# Reading a Designed Interface on Phosphoserine Phosphatase 1

A tryptophan exposed in a loop is the most distinctive residue of this site on phosphoserine phosphatase 1 from Alphaproteobacteria. Around it lie other greasy side chains, several lysines and arginines, and a few acids, so a binder here has to handle both oil and charge. The binder is a 65-residue miniprotein.

The target sequence: MNNIIFIRHAETEWNLLGLIQGLTDVPICKEGEANACKWKLNLSNYTLWSSPLQRAVKTAEIVFSRKPKIEKSLIEMNWGDWEGKKLTDLRKKFGEKMLANENLGLDMRPKNGETPREVQNRILNWIKTIERYGNNHVCVTHKGVIRSVIALATDWKMIGKIPIKIEYGFAYSFNFSGVKELTYSSTIPLI

The starting binder: MSEKAKFLLELLKEYMEKSYSYFGIDSEKDFEDYLKYLVEVLAARNGLPVTDDLVEEVAKIYMEQ

Co-folded model of the target and the binder:
């Protein structure tokens, strides 16, 4: 029985401004740093992983007081041409075409970006390789990745309300056995 | 409430009842912005011109229910 825990990086200035970040390497803001300093995970004997993006790496270093292993598969969803823009502006600009794209759920695609299904695939491929690093894993990553993992571990196809709310200061625990099934275990407060 | 507002509210209720997918909703304001967007799209589908005030009215009434 293997356990994998996902934590969203601390808040950035672009979170405060409502701007889509994706692969754009925005650092955590002062408020995000201050809040992350209060986060604690009471778990022993685990491998610590992070997305390569600085907001995730810095969050991991603050919360866990050590350097994480960097894993490319944990990088945020590539939001393509939407990066640096407000979702409300994109919706006004594209209208019905934007709504139709958003309603594709797992197959929604920002122009020059990736779909949530593609994120799911790269996470599953990576999870097959980590058993050699132990049974317990902690990953500092992004909302787009965590949303995709929740959809993978539940019947939610990214249509309708997300079954597990994603908030700062919480960790999301899943079990996996072999290569085939990820199941939601619990939401763990970090404060 | 005008007949136009009542019509749009029913369209919005019907849409929200069946399904929706949305991103970037972390606040009540984000949800209100999403509803306004839906009202504009649904109005356009029905050839119905709308004002910003009407769109805001419909979205707020939906949220109050």
């Amino acid at each position: 029985m293997n356990n994998i825990i996902f934590i969203r990086h601390a808040e950035t200035e672009w979170n405060l401004l409502g701007l889509i970040q994706g692969l754009t390497d925005v650092p955590i803001c002062k408020e995000g740093e201050a809040n992350a300093c209060k986060w604690k995970l009471n778990l022993s004997n685990y491998t610590l992983w992070s997305s390569p993006l600085q907001r995730a790496v810095k969050t991991a270093e603050i919360v866990f007081s050590r350097k994480p292993k960097i894993e490319k598969s944990l990088i945020e969803m590539n939001w393509g041409d939407w990066e640096g823009k407000k979702l409300t502006d994109l919706r006004k600009k594209f209208g019905e075409k934007m709504l139709a794209n958003e309603n594709l759920g797992l197959d929604m695609r920002p122009k020059n970006g990736e779909t949530p299904r593609e994120v799911q695939n790269r996470i599953l491929n990576w999870i097959k390789t980590i058993e050699r690093y132990g049974n317990n894993h902690v990953c500092v990553t992004h909302k787009g990745v965590i949303r995709s993992v929740i959809a993978l571990a539940t019947d939610w196809k990214m249509i309708g309300k997300i079954p597990i709310k994603i908030e700062y200061g919480f960790a999301y625990s899943f079990n996996f056995s072999g290569v085939k099934e990820l199941t939601y275990s619990s939401t763990i407060p970090l404060i | 409430m005008s007949e136009k507002a009542k019509f749009l509210l029913e369209l919005l209720k019907e849409y929200m009842e069946k399904s929706y997918s949305y991103f970037g909703i972390d606040s009540e304001k984000d949800f209100e912005d999403y509803l306004k967007y839906l009202v504009e799209v649904l109005a356009a589908r029905n050839g119905l011109p709308v004002t910003d005030d009407l769109v805001e009215e419909v979205a707020k009434i939906y949220m109050e229910q």

The tryptophan is the target's W79. In the starting model, the binder met it with F23, from the loop joining the binder's helices 1 and 2. F23 also packed on the target's M108 and R147. In the same loop, the binder's D26 formed a salt bridge with the target's K143, and Y20 paired backbone to backbone with the target's G160. Along helix 2, the binder's Y37 lay against the target's R91, G95 and L99, while R45 formed a salt bridge with the target's E96.

Both the complexes and the verdicts on binding were computed from models; nothing here was measured, and whether any of these designs really binds is unknown. Each variant below was built on the best design so far, called the reference.

## 1. S19->Y

Consider S19->Y, at the start of the binder's loop. Relative to the reference, the affinity of this binder for the target was predicted to be lowered. S19 had only grazed the target's I159. Y19 made similarly light contact with I159 and the target's N103, while the neighboring Y20 gained packing on the target's G160. These contacts do not explain the loss. The reference stayed as it was.

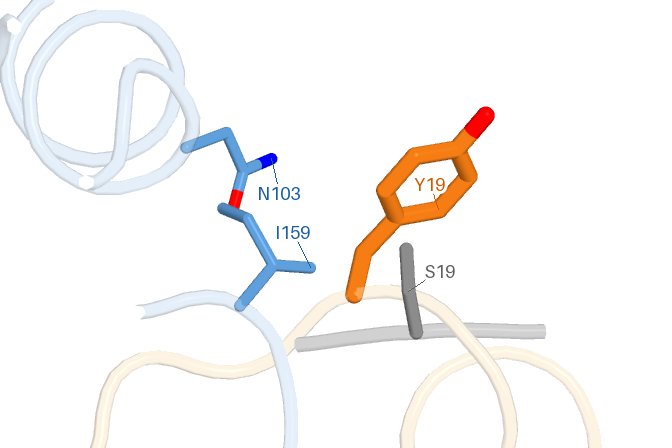
Close-up of S19->Y, with the old side chain gray, the new one orange, and the target's N103 and I159 blue. The close-ups each come from a single predicted structure, whose polar contacts are dashed; a bond that most other predictions lack is treated as absent in the text.

## 2. Y20->F

The Y20->F variant of the binder, edited one position further along the loop, was predicted to lose affinity. The edit removed a hydroxyl and kept the ring. The backbone pairing with the target's G160 survived, and F20 even packed on that glycine. Nothing in the contacts accounts for the poorer result, so the reference kept Y20.

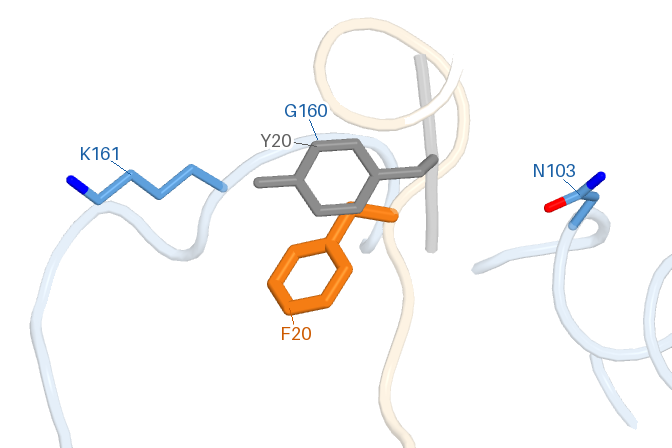
Close-up of Y20->F with the target's N103, G160 and K161.

## 3. F23->Y + D26->N + Y37->D

The F23->Y + D26->N + Y37->D mutant was predicted to bind the target far less avidly than the reference. Before the edits, the binder's F23 packed on the target's W79, M108 and R147, and D26 formed its salt bridge with K143. Y37, on helix 2, packed on R91, G95 and L99, and its side chain hydrogen-bonded to the backbone of G95 and L99. With all three edits in place, the model could not settle these residues reliably, so their new contacts cannot be read. Asparagine lacks the charge that D26 offered K143, which may have contributed, but the three edits cannot be separated. None was carried forward.

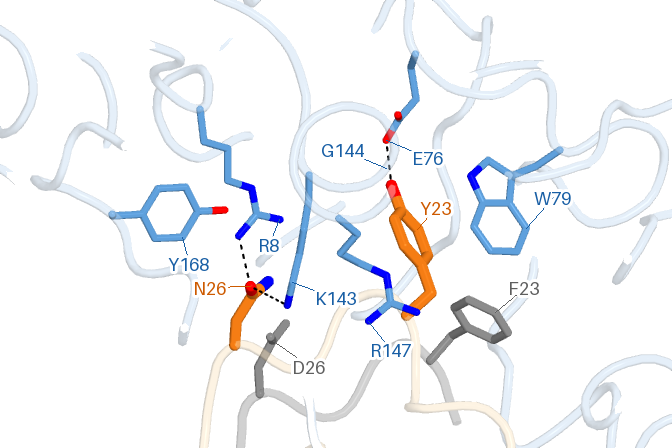
Close-up of F23->Y and D26->N with the target's W79, K143, R147 and nearby residues.

## 4. Y37->W

The binding call for Y37->W against the target was a predicted gain. Y37 had packed on the target's R91, G95 and L99 while its side chain hydrogen-bonded to the backbone of G95 and L99. W37 gave up those two bonds for one to the backbone of R91, and its packing widened to include M98 and E102. Elsewhere, the binder's Y22 gained packing on the target's K161, and E40 formed a salt bridge with K92. The larger aromatic surface of tryptophan probably helped. W37 was carried into the new reference.

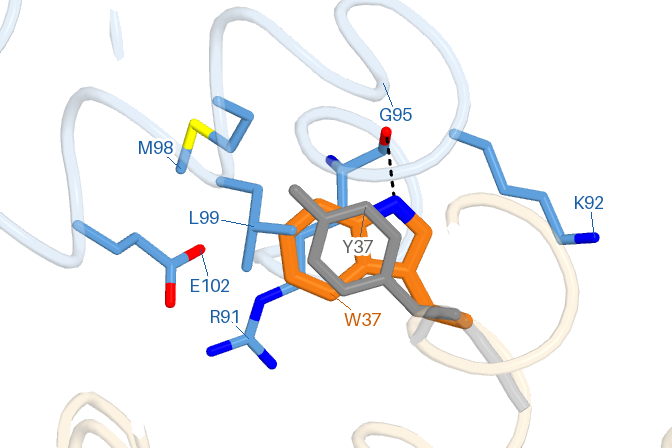
Close-up of Y37->W with the target's R91, K92, G95, M98, L99 and E102.

## 5. Y22->W

With the reference as the baseline, Y22->W was predicted to raise affinity for the target. This loop residue packed on the target's G160 and K161 both before and after the edit. Around it, the binder's F23 gained packing on R147, while W37 lost its contact with G95 and E40 lost its salt bridge with K92. Since the direct partners did not change, the likeliest reason is that the bigger aromatic ring covered them better. W22 joined W37 in the reference.

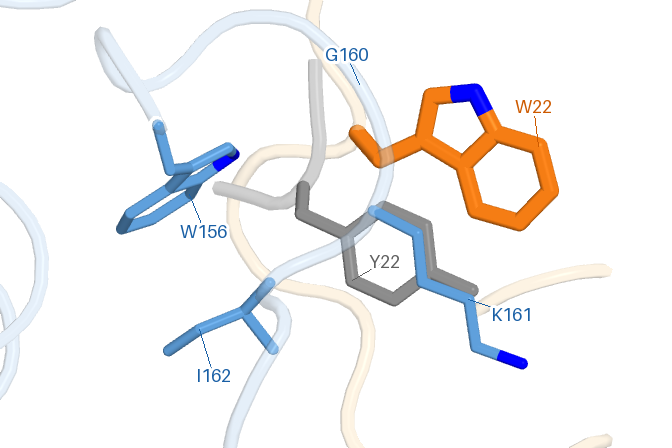
Close-up of Y22->W with the target's W156, G160, K161 and I162.

## 6. F23->L + G24->E + A44->K

Consider F23->L + G24->E + A44->K, two edits in the loop and one on helix 2. Relative to the reference, the affinity of this binder for the target was predicted to be lowered. F23 had by now packed on the target's W79, W82, L87, E102, M108 and R147, with its backbone hydrogen-bonded to R91. L23 kept that bond but lost W82 and R147. G24 had only brushed L87; E24 packed on it and formed salt bridges with K143 and R147. Position 44 had no steady target contact with either residue. The new salt bridges evidently did not rescue the set, though the result cannot be pinned on any one edit. The reference was unchanged.

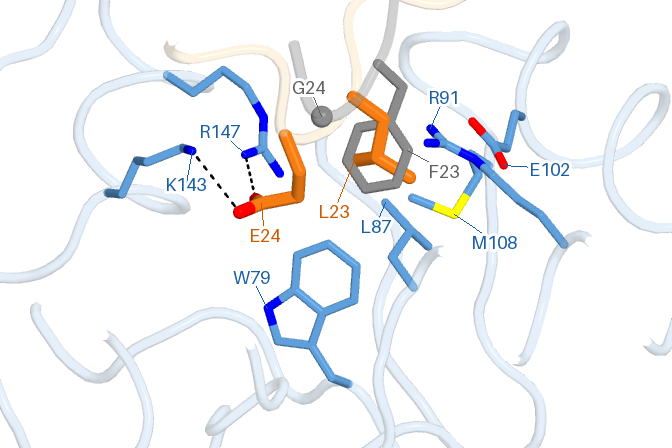
Close-up of F23->L and G24->E with the target's W79, L87, R91, E102, M108, K143 and R147.

## 7. S19->Y

The S19->Y variant of the binder, now tested alongside W22 and W37, was predicted to lose a great deal of affinity. S19 had lightly touched the target's I159 and G160; Y19 touched N103 and I159 just as lightly. The changes nearby were larger. The binder's S21 lost its packing on E102 and its backbone hydrogen bond to N103, and W22 lost its packing on G160. Y20 gained K161 and W37 gained G95. The bulk of the tyrosine may have disturbed its neighbors. S19 stayed in the reference.

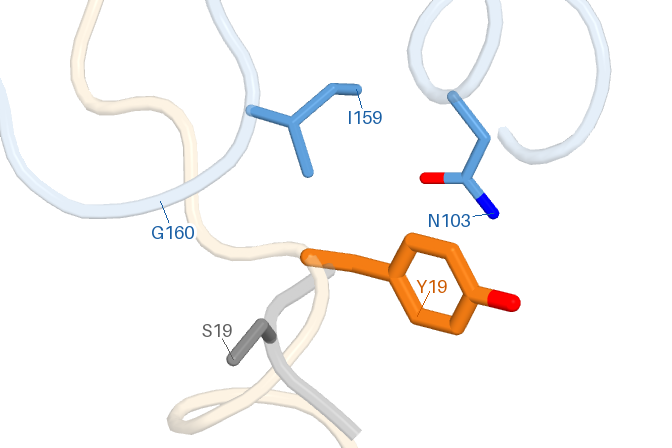
Close-up of S19->Y with the target's N103, I159 and G160.

## 8. K36->E

The K36->E mutant was predicted to bind the target just as the reference does. The edit reversed a charge on helix 2, but neither K36 nor E36 had a steady contact with the target. That distance from the interface probably explains the indifference. The edit was not carried forward.

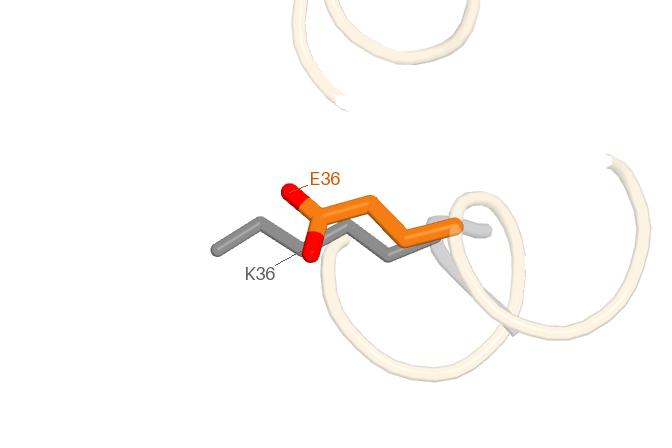
Close-up of K36->E, where no target residue is close enough to be drawn.

## 9. G24->E

The binding call for G24->E against the target was a large predicted loss. On paper, the loop residue gained contacts: G24 had barely met the target's L87, whereas E24 packed on W79 and L87 and formed a salt bridge with K143. Meanwhile, the adjacent F23 lost its packing on R147. The added size next to F23 may have cost more than the favorable charge returned. The reference kept its glycine.

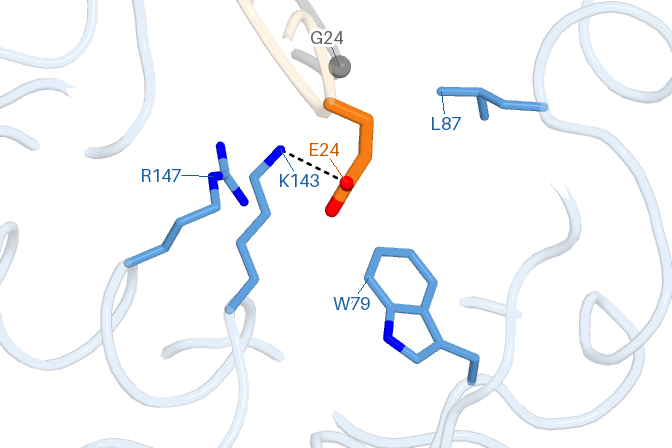
Close-up of G24->E with the target's W79, L87, K143 and R147.

## 10. W37->Y

With the reference as the baseline, W37->Y was predicted to lower affinity for the target. This restored the starting residue on helix 2, now with W22 present. W37 had packed on the target's R91, M98, L99 and E102 and hydrogen-bonded to the backbone of R91. Y37 went back to R91, G95 and L99, with side-chain bonds to the backbone of G95 and L99. The binder's S21 also lost its packing on E102. The smaller aromatic surface is a likely reason. W37 remained in the reference.

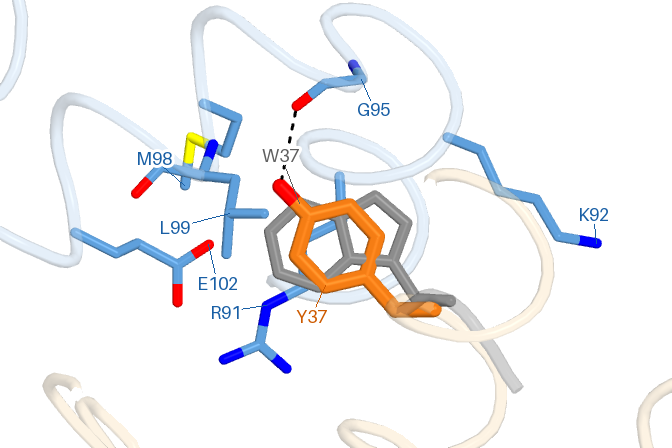
Close-up of W37->Y with the target's R91, K92, G95, M98, L99 and E102.

## 11. W22->F

Consider W22->F, in the loop. Relative to the reference, the affinity of this binder for the target was predicted to be greatly lowered. Both residues packed on the target's G160 and K161, so the list of partners shows no difference. Phenylalanine is still aromatic but smaller, and that lost surface may be what mattered. The reference kept W22.

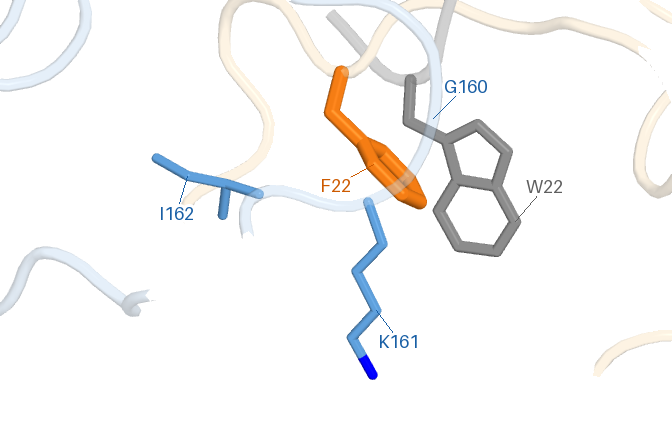
Close-up of W22->F with the target's G160, K161 and I162.

## 12. F23->L + L35->H + A44->K

The F23->L + L35->H + A44->K variant of the binder was predicted to lose affinity. L23 kept packing on the target's W79, L87, E102 and M108, and kept its backbone bond to R91, but it lost W82 and R147. Positions 35 and 44, both on helix 2, had no steady target contact before or after. W37 gained G95, and E40 regained its salt bridge with K92. With three edits made together, the loss cannot be assigned to the leucine. None was carried forward.

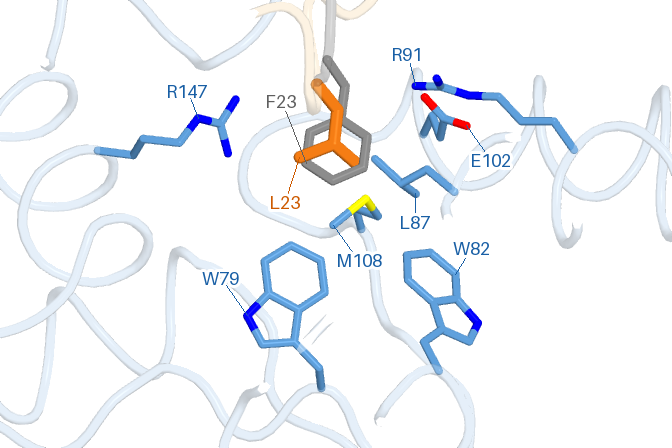
Close-up of F23->L with the target's W79, W82, L87, R91, E102, M108 and R147.

## 13. F23->D

The F23->D mutant was predicted to bind the target far less avidly than the reference. F23's broad packing on the target's W79, W82, L87, E102, M108 and R147 disappeared, as did its backbone bond to R91. D23 instead packed on K143 and I162 and formed a salt bridge with R147. The whole pose shifted: the binder's Y20 lost its backbone pairing with G160 and moved onto E102, G105 and M108. A small charged side chain is probably a poor substitute for a greasy one beside W79, L87 and M108. The reference kept F23.

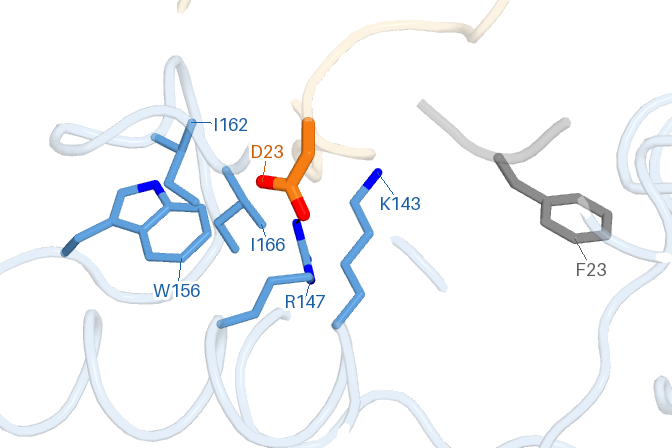
Close-up of F23->D, the old binder laid onto the new pose, with the target's K143, R147, W156, I162 and I166.

## 14. W22->Y + F23->M + W37->Y

The binding call for W22->Y + F23->M + W37->Y against the target was a large predicted loss. Y22 held the target's G160 and K161, and added packing on I162 and a backbone bond to R147. M23 kept most of F23's contacts, losing only R147. Y37 returned to R91, G95 and L99, giving up M98 and E102. Less aromatic surface at 22 and 37 may explain much of this, but the methionine's share is unknown. The reference was retained.

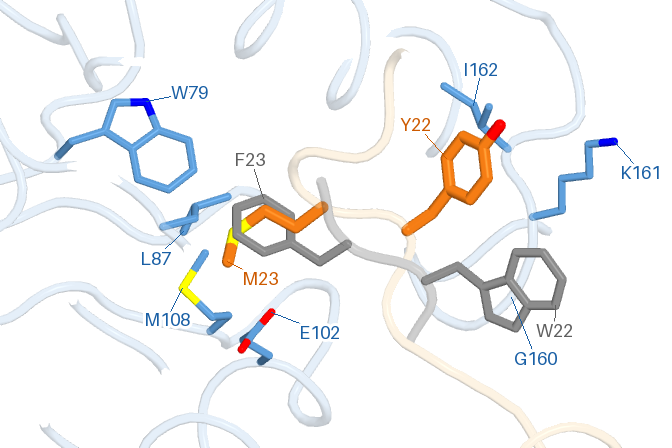
Close-up of W22->Y and F23->M with the target's W79, L87, E102, M108, G160, K161 and I162.

## 15. S19->Y + Y20->P + F23->L

With the reference as the baseline, S19->Y + Y20->P + F23->L was predicted to raise affinity for the target. Y19 still only grazed the target's N103 and I159. P20 lost Y20's packing on N103 but kept the backbone pairing with G160. L23 held L87, E102, M108 and the backbone bond to R91, while giving up W79, W82 and R147. The binder's S21 gained a hydrogen bond to E102 but lost its backbone bond to N103, and L38 lost its packing on L99. Contacts were lost on balance, so they do not explain the gain, and no single edit can claim it. All three were carried forward.

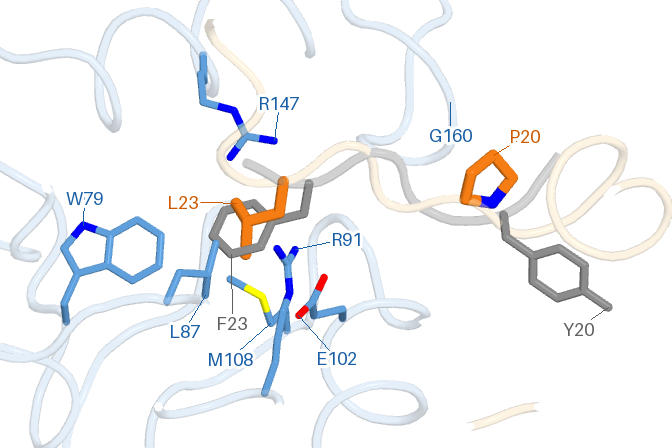
Close-up of Y20->P and F23->L with the target's W79, L87, R91, E102, M108, R147 and G160.

## The final design

The last variant was the overall best, and it was predicted to bind far better than the starting design. It combines S19->Y, Y20->P, Y22->W, F23->L and Y37->W.

The final binder: MSEKAKFLLELLKEYMEKYPSWLGIDSEKDFEDYLKWLVEVLAARNGLPVTDDLVEEVAKIYMEQ

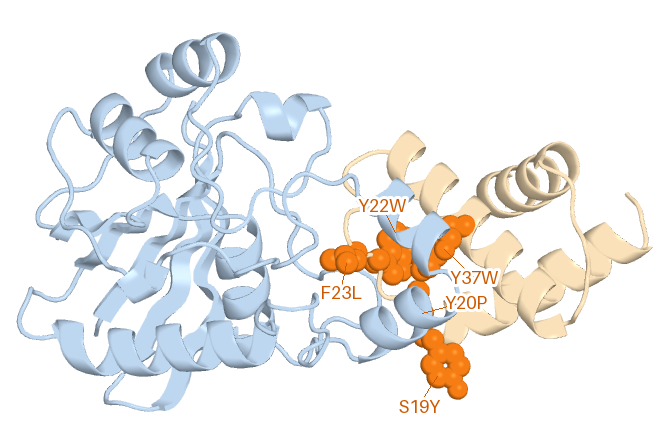
The whole final complex, with the target pale blue, the binder pale orange, and the side chains that differ from the start shown as orange spheres.

## What this target wants from a binder

The clearest lessons concern two aromatic positions. At 37, facing the target's R91, M98, L99 and E102, the predictions favor tryptophan over tyrosine, in both directions of the swap. At 22, against G160 and K161, they favor tryptophan over tyrosine and phenylalanine. Large aromatic side chains suit both places.

Position 23 calls for a greasy side chain near L87 and M108. Aspartate alone was predicted to be very costly. Leucine appeared in two losing combinations and one winning one, so its own value is unsettled. Next door, glycine at 24 is favored: glutamate there was predicted to hurt badly by itself, despite its salt bridge with K143.

Positions 19 and 20 depend on context. Tyrosine at 19 was predicted to hurt twice on its own, yet belonged to the winning trio. Phenylalanine at 20 was also unfavorable, while proline was tried only within that trio.

In the final model, D26 still pairs with K143 and R45 with E96, while Y15, Y34 and V41 fill in the packing around N103, R91, G95 and L99. An acid at 26, a base at 45 and the existing packing residues are sensible to keep, though none was tested alone. Position 36 looks free to vary. Above all, the predictions advise against adding charge in the loop merely because a lysine or arginine is within reach.